# Binding a charged surface on serine–glyoxylate aminotransferase

This site on serine–glyoxylate aminotransferase from Pseudomonadota poses a problem of mixed chemistry. Acidic and basic side chains lie among tyrosine and proline rings, so an antibody must cover nonpolar surface while finding partners for the charges it takes out of water.

Target sequence: MIFEEGLENVFNRHHRIAEGVRKAILEGWELKLCAKDPYWYSDTVSAIVVPEDKDAKEVLATAFKKYHLSLGAGLTEVAGKVFRIGHLGDLNELQASAFINGAEMAMIDSGINVKPGSGVAAASEYWRKALENDAKVQNISNKEVA

Starting antibody Fv: VH: QVQLKESGPGLVAPSQSLSITCTVSGFSLTEYSVNWVRQPPGKGLEWLGMIDDDGDTDYNSALKSRLSISKDNSKSQVFLKMNSLHTDDTARYYCARDKSLFLYYWGQGTTLTVSS VL: DIQMTQSPASLSASVGETVTITCRASGNIRNRLAWYQQKQGKSPQLLVYYAFDLADGVPSRFSGSGSGTQYSLKINSLQPEDFGSYYCQHPYKYPLTFGGGTKLEIK

Predicted starting complex, target first:
């Protein structure tokens, strides 16, 4: 699977998907990531900080019980403050949309004030534009080779 | 409506210290980061540093030894301090709020002149 | 630190022309690139974020593109209000350095 797609294309796909998930978190839901700047972002998992008065463990339990979605727990010192969305593997934007929407529903049910639909709206607009940019970049490279 | 406004001394002698205040409204300093940017006359933009919602800071590497950024969340104020001023520090100083490190909202800036 | 090399430093063009400004990062910034416009005597304003995404209210004649270390801003069919200075910046890794700027002047 990975060798059929090529390693560089796999890295680029993971980055594109991850940036869309991060845009859902940062601009859609207006929540925070654990990492302070993009240099420290992971293209395989996004760790989301819940509001101080809310419980990430409730989000995890609700996602699993009601929506059959397995989200990641925060590590040790951030347990209950953070939950994680994984975006590793042979994953596309449509599958990532399902994870975003499932996490969003679980957050709303857990009393976290996010606008319904805002996560996938931000992510899908990013992905659509990112794919258009990839085509522009490839067209420039092809002209330079010719 | 998000607003930022810089205020400072205008004119300062070399070797003295600078203190500029950024007063913000329309958002909480406990939720957003504020950045400082300067622009010498006729020259480009230079990022100076930032303070985040948790109070953590980062600085321009060349100026780090002379810069200090702090804030008072309850007063909605962010402070830029710079020591050992040179005439080269003459510039317009801006504060700006970021979103995902993109600087969406800028103050009008305040001019500092460092002259004998 | 990541350095941003912006070119050209100045550019003369007429209303109605199309221009391209380029920005090169000294390391891969993973499409974390912003473009700012500054009209004379005014504060900078965000034009483009995420290398290709237009900020609210920015006309569609502006477009950004690029990946890795190479990025560009294209302005189609220049209008009188487009003249001024343009800066790229990476919002990727502290310190958040700016490019040297491009002054776009009326020919």
């Amino acid at each position: 699977m990975i060798f059929e797609e090529g390693l560089e294309n796999v890295f680029n796909r993971h980055h594109r998907i991850a940036e869309g998930v991060r845009k859902a978190i940062l601009e859609g839901w207006e929540l925070k990531l654990c990492a302070k700047d993009p240099y420290w972002y992971s293209d395989t998992v996004s760790a989301i900080v819940v509001p101080e008065d809310k419980d990430a463990k409730e989000v995890l339990a609700t996602a699993f019980k009601k929506y059959h979605l397995s989200l990641g727990a925060g590590l040790t010192e951030v347990a209950g403050k953070v939950f994680r969305i994984g975006h590793l593997g042979d994953l596309n934007e449509l599958q990532a949309s399902a994870f975003i929407n499932g996490a969003e529903m679980a957050m709303i049910d857990s009393g976290i004030n996010v606008k319904p639909g805002s996560g996938v709206a931000a992510a899908s607009e990013y992905w659509r534009k990112a794919l258009e940019n990839d085509a522009k970049v490839q067209n420039i490279s092809n002209k330079e080779v010719a | 409506q998000v607003q930022l406004k810089e205020s400072g001394p205008g004119l300062v002698a070399p070797s003295q210290s600078l203190s500029i205040t950024c007063t913000v409204s329309g958002f909480s300093l406990t939720e957003y980061s504020v950045n400082w940017v300067r622009q010498p006359p006729g020259k480009g933009l230079e990022w100076l540093g930032m303070i985040d919602d948790d109070g953590d800071t980062d600085y321009n590497s060349a100026l780090k030894s002379r810069l200090s950024i702090s804030k008072d969340n309850s007063k909605s104020q962010v402070f830029l301090k710079m020591n050992s001023l040179h005439t080269d520090d003459t510039a317009r100083y801006y504060c700006a709020r970021d979103k995902s490190l993109f600087l969406y909202y800028w103050g009008q800036g305040t001019t500092l002149t460092v002259s004998s | 630190d990541i350095q941003m090399t912006q070119s050209p430093a100045s550019l003369s063009a007429s209303v109605g022309e199309t221009v391209t400004i380029t920005c090169r990062a000294s390391g891969n910034i993973r499409n974390r690139l912003a473009w700012y416009q500054q009209k004379q005597g005014k504060s900078p304003q965000l034009l483009v974020y995420y290398a290709f995404d237009l900020a609210d209210g920015v006309p569609s004649r502006f477009s950004g593109s690029g990946s890795g270390t190479q990025y560009s801003l294209k302005i189609n069919s220049l209008q009188p209000e487009d003249f001024g200075s343009y800066y790229c910046q990476h919002p990727y890794k502290y310190p958040l350095t700016f490019g040297g700027g491009t002054k776009l002047e009326i020919k």

Binder residues carry H: for the heavy chain or L: for the light chain, and target residues have no prefix. Numbering is sequential along each chain. All structures and binding changes here are computed, with none measured in the lab. Each mutant is made from the template, the best design so far.

## The light-chain loops and their neighbors

In L:Arg32Tyr/L:Lys93Ile/L:Tyr94Arg, the outgoing arginine pairs with Glu19 and touches Pro38, close to the like charge of Arg22. The lysine rests on Tyr39 and the tyrosine on Asp37. The predicted effect on binding is neutral, and the template stays. L:Tyr32 hydrogen-bonds to Glu19 and lies against Pro38 and Tyr41, while L:Arg94 forms a salt bridge with Asp37. Contacts lost at Glu27 and Tyr126 may offset these gains.

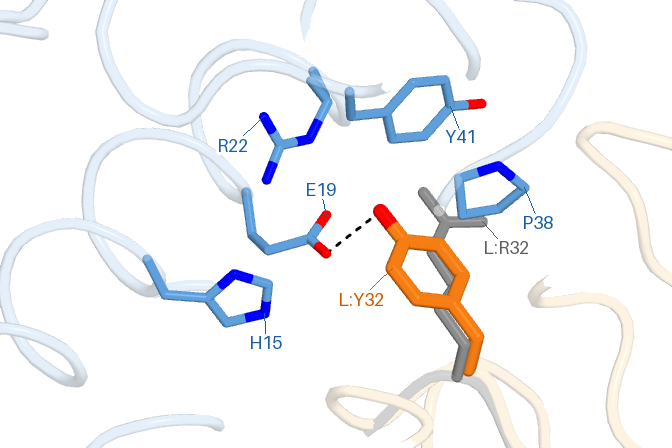
L:Arg32Tyr near Glu19, Arg22, Pro38 and Tyr41, with the old side chain gray, the new one orange and target residues blue. Here and below, any dashes link polar atoms that lie close in one sampled model; the discussion ignores those that don't recur across predictions.

L:Arg30Asn/L:Phe52Trp/L:Tyr94Arg repeats the change beside Asp37 and replaces an arginine bonded to His15 and Asp43, plus a phenylalanine lying along Tyr126, Lys129, Ala130 and Asn133. This mutant's modelled engagement with the target likely remains steady, so it is not adopted. L:Asn30 still touches His15 but loses the polar bonds, and L:Trp52 only grazes its helix. The salt bridge from L:Arg94 to Asp37 may compensate.

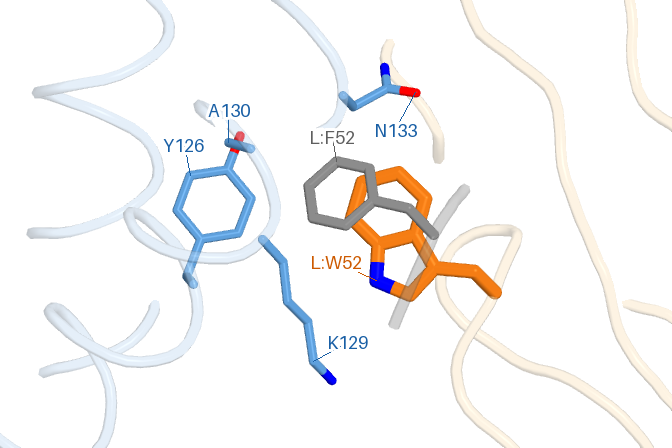
L:Phe52Trp beside Tyr126, Lys129, Ala130 and Asn133.

H:Asp53Glu/H:Ser100Gly/L:Arg32Glu alters the salt-bridge partner of Lys32, a serine brushing Leu26, and the arginine paired with Glu19. Carrying these mutations, the binder is predicted to interact far more weakly than the template does. No reliable pose emerges. Repulsion between L:Glu32 and Glu19 is plausible, although the heavy-chain changes may contribute.

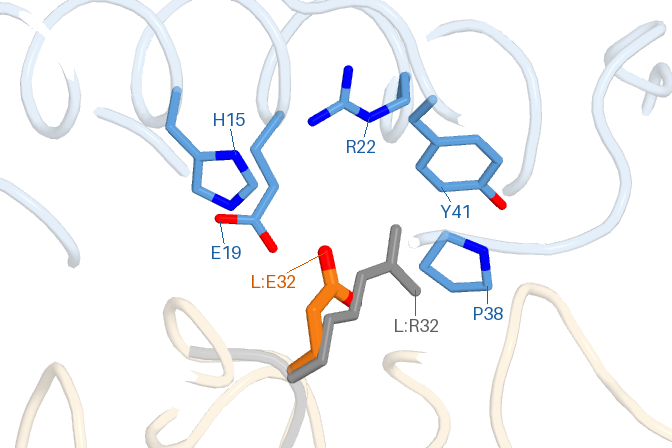
L:Arg32Glu with Glu19, Arg22, Pro38 and Tyr41.

## Around CDR-H3 and the Glu19–Glu27 helix

H:Tyr32Arg/L:Tyr94Arg/L:Leu96Trp replaces a tyrosine just reaching Glu30, the tyrosine on Asp37, and a leucine without lasting target contact. Predicted binding improves, tentatively, and this mutant becomes the template. Both arginines make only marginal contact, and the tryptophan makes none consistently. Elsewhere, H:Ser100 gains a hydrogen bond to Glu27. The benefit may therefore be indirect, and no single mutation can claim it.

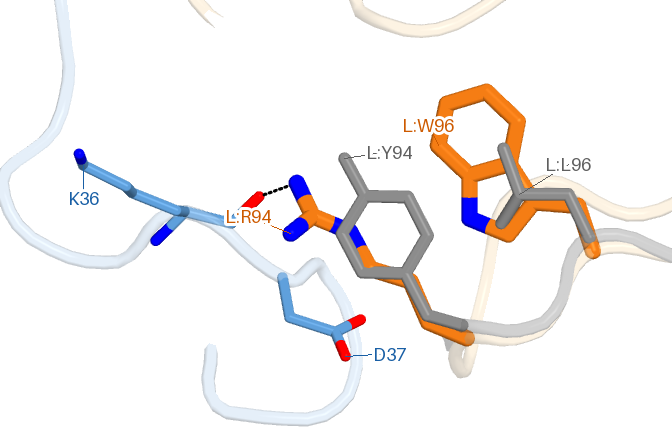
L:Tyr94Arg/L:Leu96Trp with Lys36 and Asp37.

H:Ser100Asn/L:Pro91Gly/L:Lys93Ile changes that serine, a proline at the edge of Pro38, and the lysine on Tyr39. The modelled association seems to deteriorate, so the template stands. H:Asn100 keeps the bond to Glu27 and adds contact with Leu26, while L:Ile93 still covers Tyr39. H:Lys99 leaves Glu27, but the contacts do not clearly explain the decline.

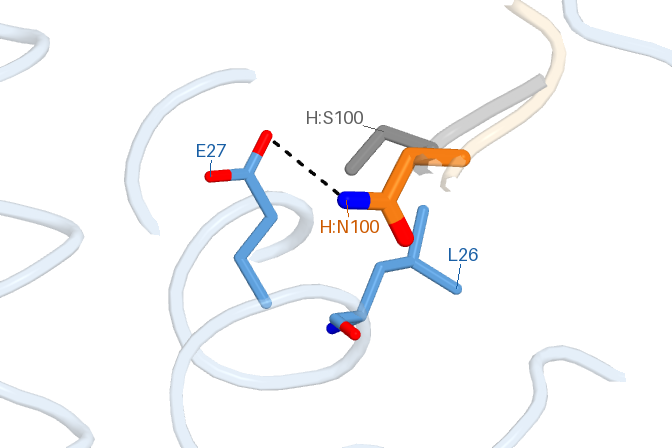
H:Ser100Asn beside Leu26 and Glu27.

H:Ser100Arg/L:Arg30Tyr/L:Pro91Gly changes the same serine and proline, along with the arginine spanning His15 and Asp43. In the prediction, these mutations render the binder much less sticky toward the target. Its placement becomes uncertain. Since L:Asn30 was tolerated without the Asp43 salt bridge, poor fit of the incoming tyrosine or arginine seems likelier than loss of that bridge alone.

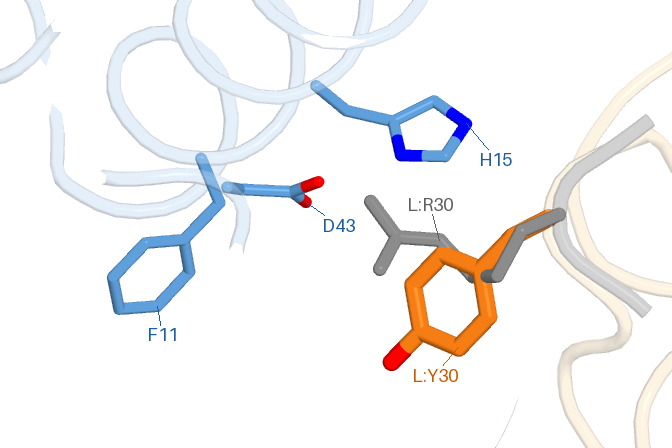
L:Arg30Tyr with Phe11, His15 and Asp43.

H:Leu101Phe/L:Arg30Asn/L:Phe52Trp replaces a leucine on Pro38, the arginine at His15 and Asp43, and the phenylalanine on the Tyr126 helix. The computed effect on binding is neutral, leaving the template unchanged. H:Phe101 reaches Lys36 and Tyr41 as well as Pro38, L:Trp52 preserves the helix contacts, and L:Asn30 touches only His15. Broader packing may balance the polar bonds lost at His15, Asp43 and Glu27.

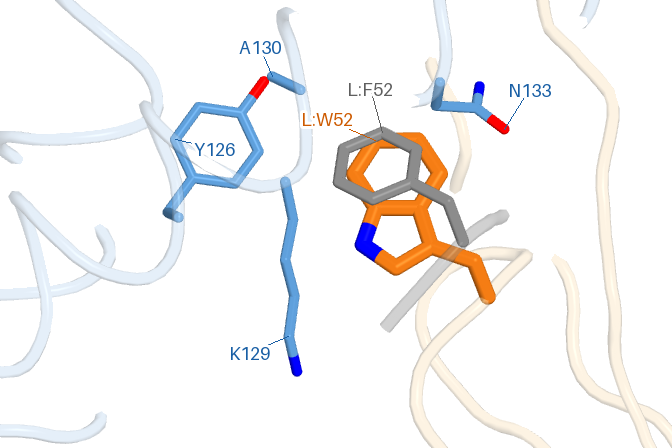
L:Phe52Trp with Tyr126, Lys129, Ala130 and Asn133.

H:Ser100Asn/L:Arg32Tyr/L:Phe52Trp changes the serine on Glu27, the arginine between Glu19 and Arg22, and the same phenylalanine. Predicted engagement likely intensifies, and this mutant becomes the template. H:Asn100 hydrogen-bonds to the Leu26 backbone, L:Trp52 lies along its helix, and both L:Tyr32 and L:Tyr50 hydrogen-bond to Glu19. L:Tyr32 plausibly satisfies that carboxylate without repelling Arg22, while still covering Pro38 and Tyr41. Each mutation has already appeared in a mutant showing no gain, so context seems to matter.

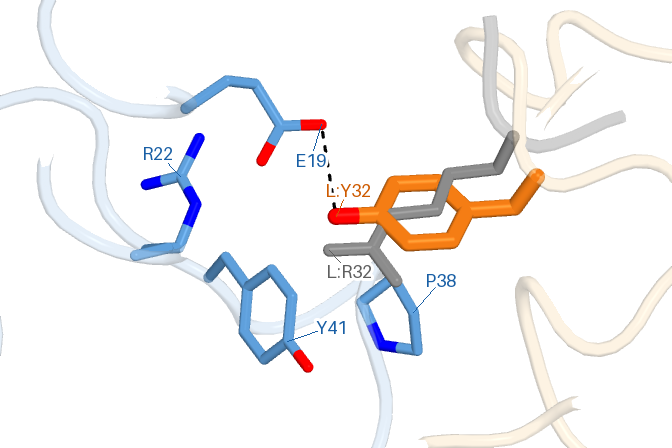
L:Arg32Tyr among Glu19, Arg22, Pro38 and Tyr41.

## The Asp37–Tyr41 segment and its flanks

L:Tyr32Ala/L:Pro91Gly/L:Tyr92Arg replaces the tyrosine on Glu19, the proline near Pro38, and a tyrosine that covers Pro38 and Tyr39 while bonding backbone to backbone with Tyr39. The resulting interaction is expected to be far weaker than the template's. There is no dependable pose to inspect, but removing both rings probably strips away much of the packing around Pro38.

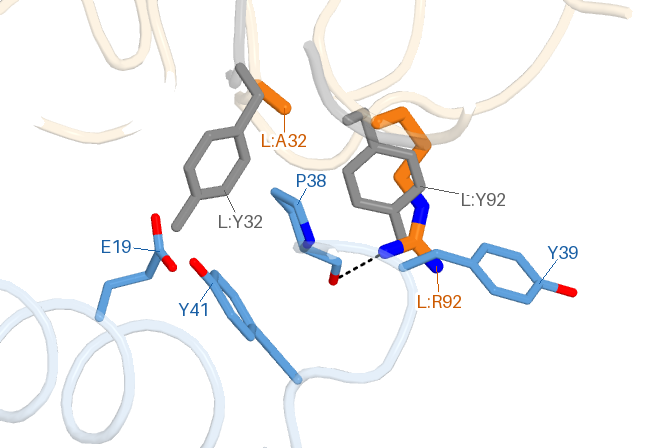
L:Tyr32Ala/L:Tyr92Arg with Glu19, Pro38, Tyr39 and Tyr41.

L:Trp52Val/L:Pro91Ile/L:Tyr92Gln changes the same CDR-L3 pair and the tryptophan on Tyr126, Lys129 and Ala130. Computed binding is, tentatively, much reduced. L:Gln92 keeps the backbone hydrogen bond but loses the ring's packing, and L:Val52 merely skims Asn133. Bonds from H:Asn100 and L:Arg30 also disappear. Lost aromatic surface is a likely cause, though the two sites cannot be weighed separately.

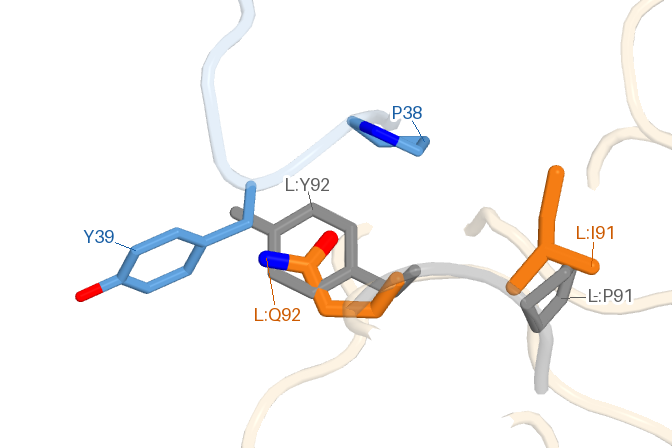
L:Pro91Ile/L:Tyr92Gln beside Pro38 and Tyr39.

H:Leu101Glu/L:Arg30Gly/L:Arg94Leu replaces the leucine on Pro38 and two arginines. One bonds to His15 and Asp43, and the other, in this template, holds Asp37 through a salt bridge and a backbone hydrogen bond. The predicted association seems to deteriorate sharply, and the binder cannot be placed with confidence. Removing positive charges near aspartates while bringing a carboxylate to a nonpolar contact could each be costly.

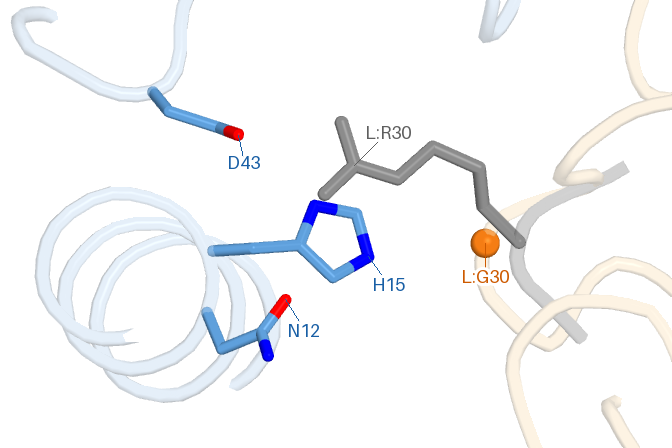
L:Arg30Gly with Asn12, His15 and Asp43.

L:Tyr32Trp/L:Pro91Lys/L:Tyr92Thr exchanges both tyrosines that cover Pro38, plus the proline that grazes it. These mutations render the modelled binder far less sticky. L:Trp32 reproduces its predecessor's contacts, whereas L:Thr92 retains only the backbone bond to Tyr39. This again points toward the missing L:Tyr92 ring, although the charge of L:Lys91, still scarcely touching Pro38, may also hurt.

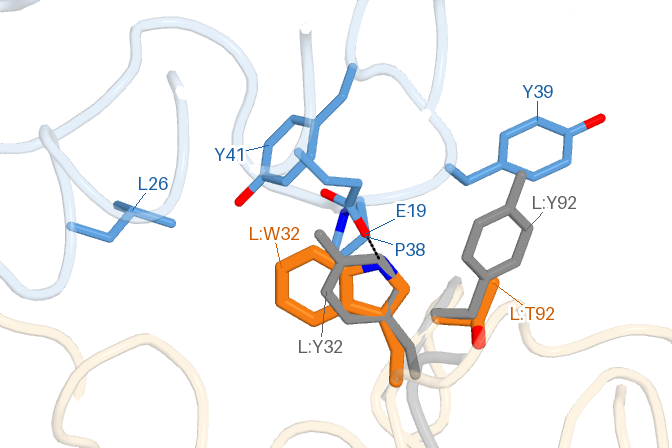
L:Tyr32Trp/L:Tyr92Thr with Glu19, Pro38, Tyr39 and Tyr41.

L:Arg30Gly/L:Lys93Ile/L:Arg94Asn changes the arginine at His15 and Asp43, the lysine on Tyr39, and the arginine on Asp37. The predicted effect on binding is strongly negative. L:Ile93 stays on Tyr39, but L:Gly30 and L:Asn94 hardly reach the target. H:Asp54 loses its bridge to Lys36, and H:Asp58 now lies near Asp37. Shorter side chains and uncompensated negative charge probably act together.

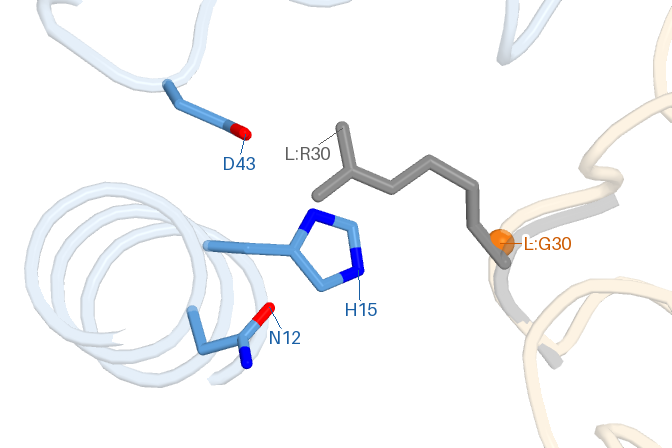
L:Arg30Gly near Asn12, His15 and Asp43.

H:Phe102Arg/L:Pro91Gly/L:Lys93Ile replaces a phenylalanine with no persistent target contact, the proline near Pro38, and the lysine on Tyr39. Modelled engagement likely intensifies, and the mutations are kept. H:Arg102 forms a salt bridge with Glu27, while L:Gly91 and L:Ile93 make much the same contacts as their predecessors. L:Arg30 loses its bridge to Asp43, and L:Arg94 its backbone bond to Asp37. The new charge pair is the most plausible source of the gain, though no mutant isolates it.

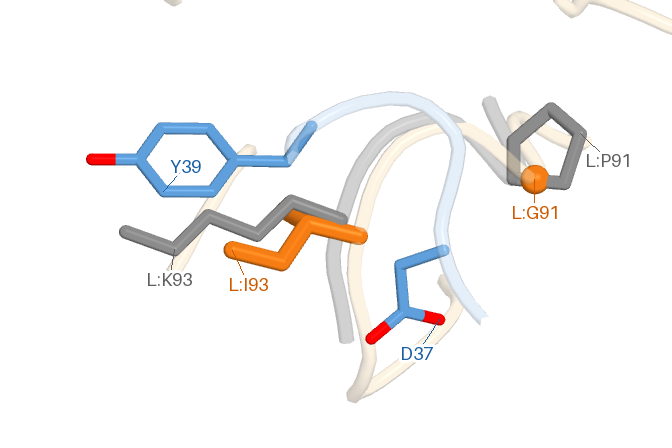
L:Pro91Gly/L:Lys93Ile with Asp37 and Tyr39.

## The whole interface

This last template is the best design overall and is predicted to bind far better than the starting antibody. It carries H:Tyr32Arg/H:Ser100Asn/H:Phe102Arg and L:Arg32Tyr/L:Phe52Trp/L:Pro91Gly/L:Lys93Ile/L:Tyr94Arg/L:Leu96Trp.

Final sequence: VH: QVQLKESGPGLVAPSQSLSITCTVSGFSLTERSVNWVRQPPGKGLEWLGMIDDDGDTDYNSALKSRLSISKDNSKSQVFLKMNSLHTDDTARYYCARDKNLRLYYWGQGTTLTVSS VL: DIQMTQSPASLSASVGETVTITCRASGNIRNYLAWYQQKQGKSPQLLVYYAWDLADGVPSRFSGSGSGTQYSLKINSLQPEDFGSYYCQHGYIRPWTFGGGTKLEIK

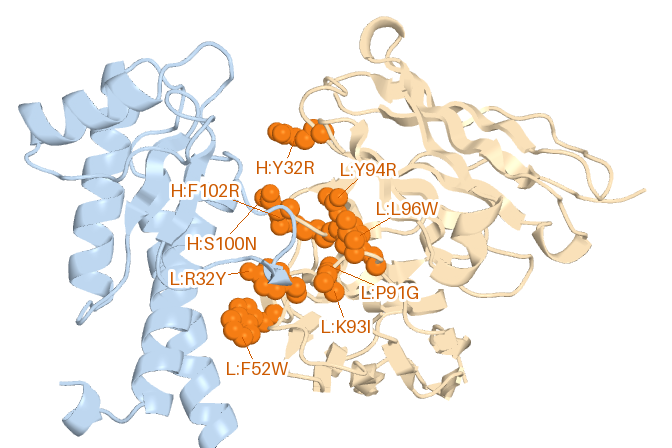
The final complex, with the target pale blue, the binder pale orange and side chains that differ from the start as orange spheres.

The predictions favor aromatic packing surrounded by complementary charges, though every preference is inferred from grouped mutations. L:Tyr92 covers Pro38 and Tyr39, L:Tyr32 and L:Tyr50 combine rings with hydrogen bonds to Glu19, and phenylalanine or tryptophan at L:52 lies along the Tyr126 helix.

Around these rings, the favored design keeps the CDR-H2 aspartates facing Lys32 and Lys36, with arginines at L:94 for Asp37 and H:102 for Glu27. A small hydrogen-bonding side chain suits H:100, and a hydrophobic one suits H:101. L:30 appears to need enough reach to touch His15, as arginine and asparagine have, while its salt bridge seems dispensable.

The predictions disfavor combinations that remove the L:Tyr92 ring, shrink L:32 or L:52 to small aliphatic residues, put glycine or tyrosine at L:30, or place a carboxylate at L:32 or H:101.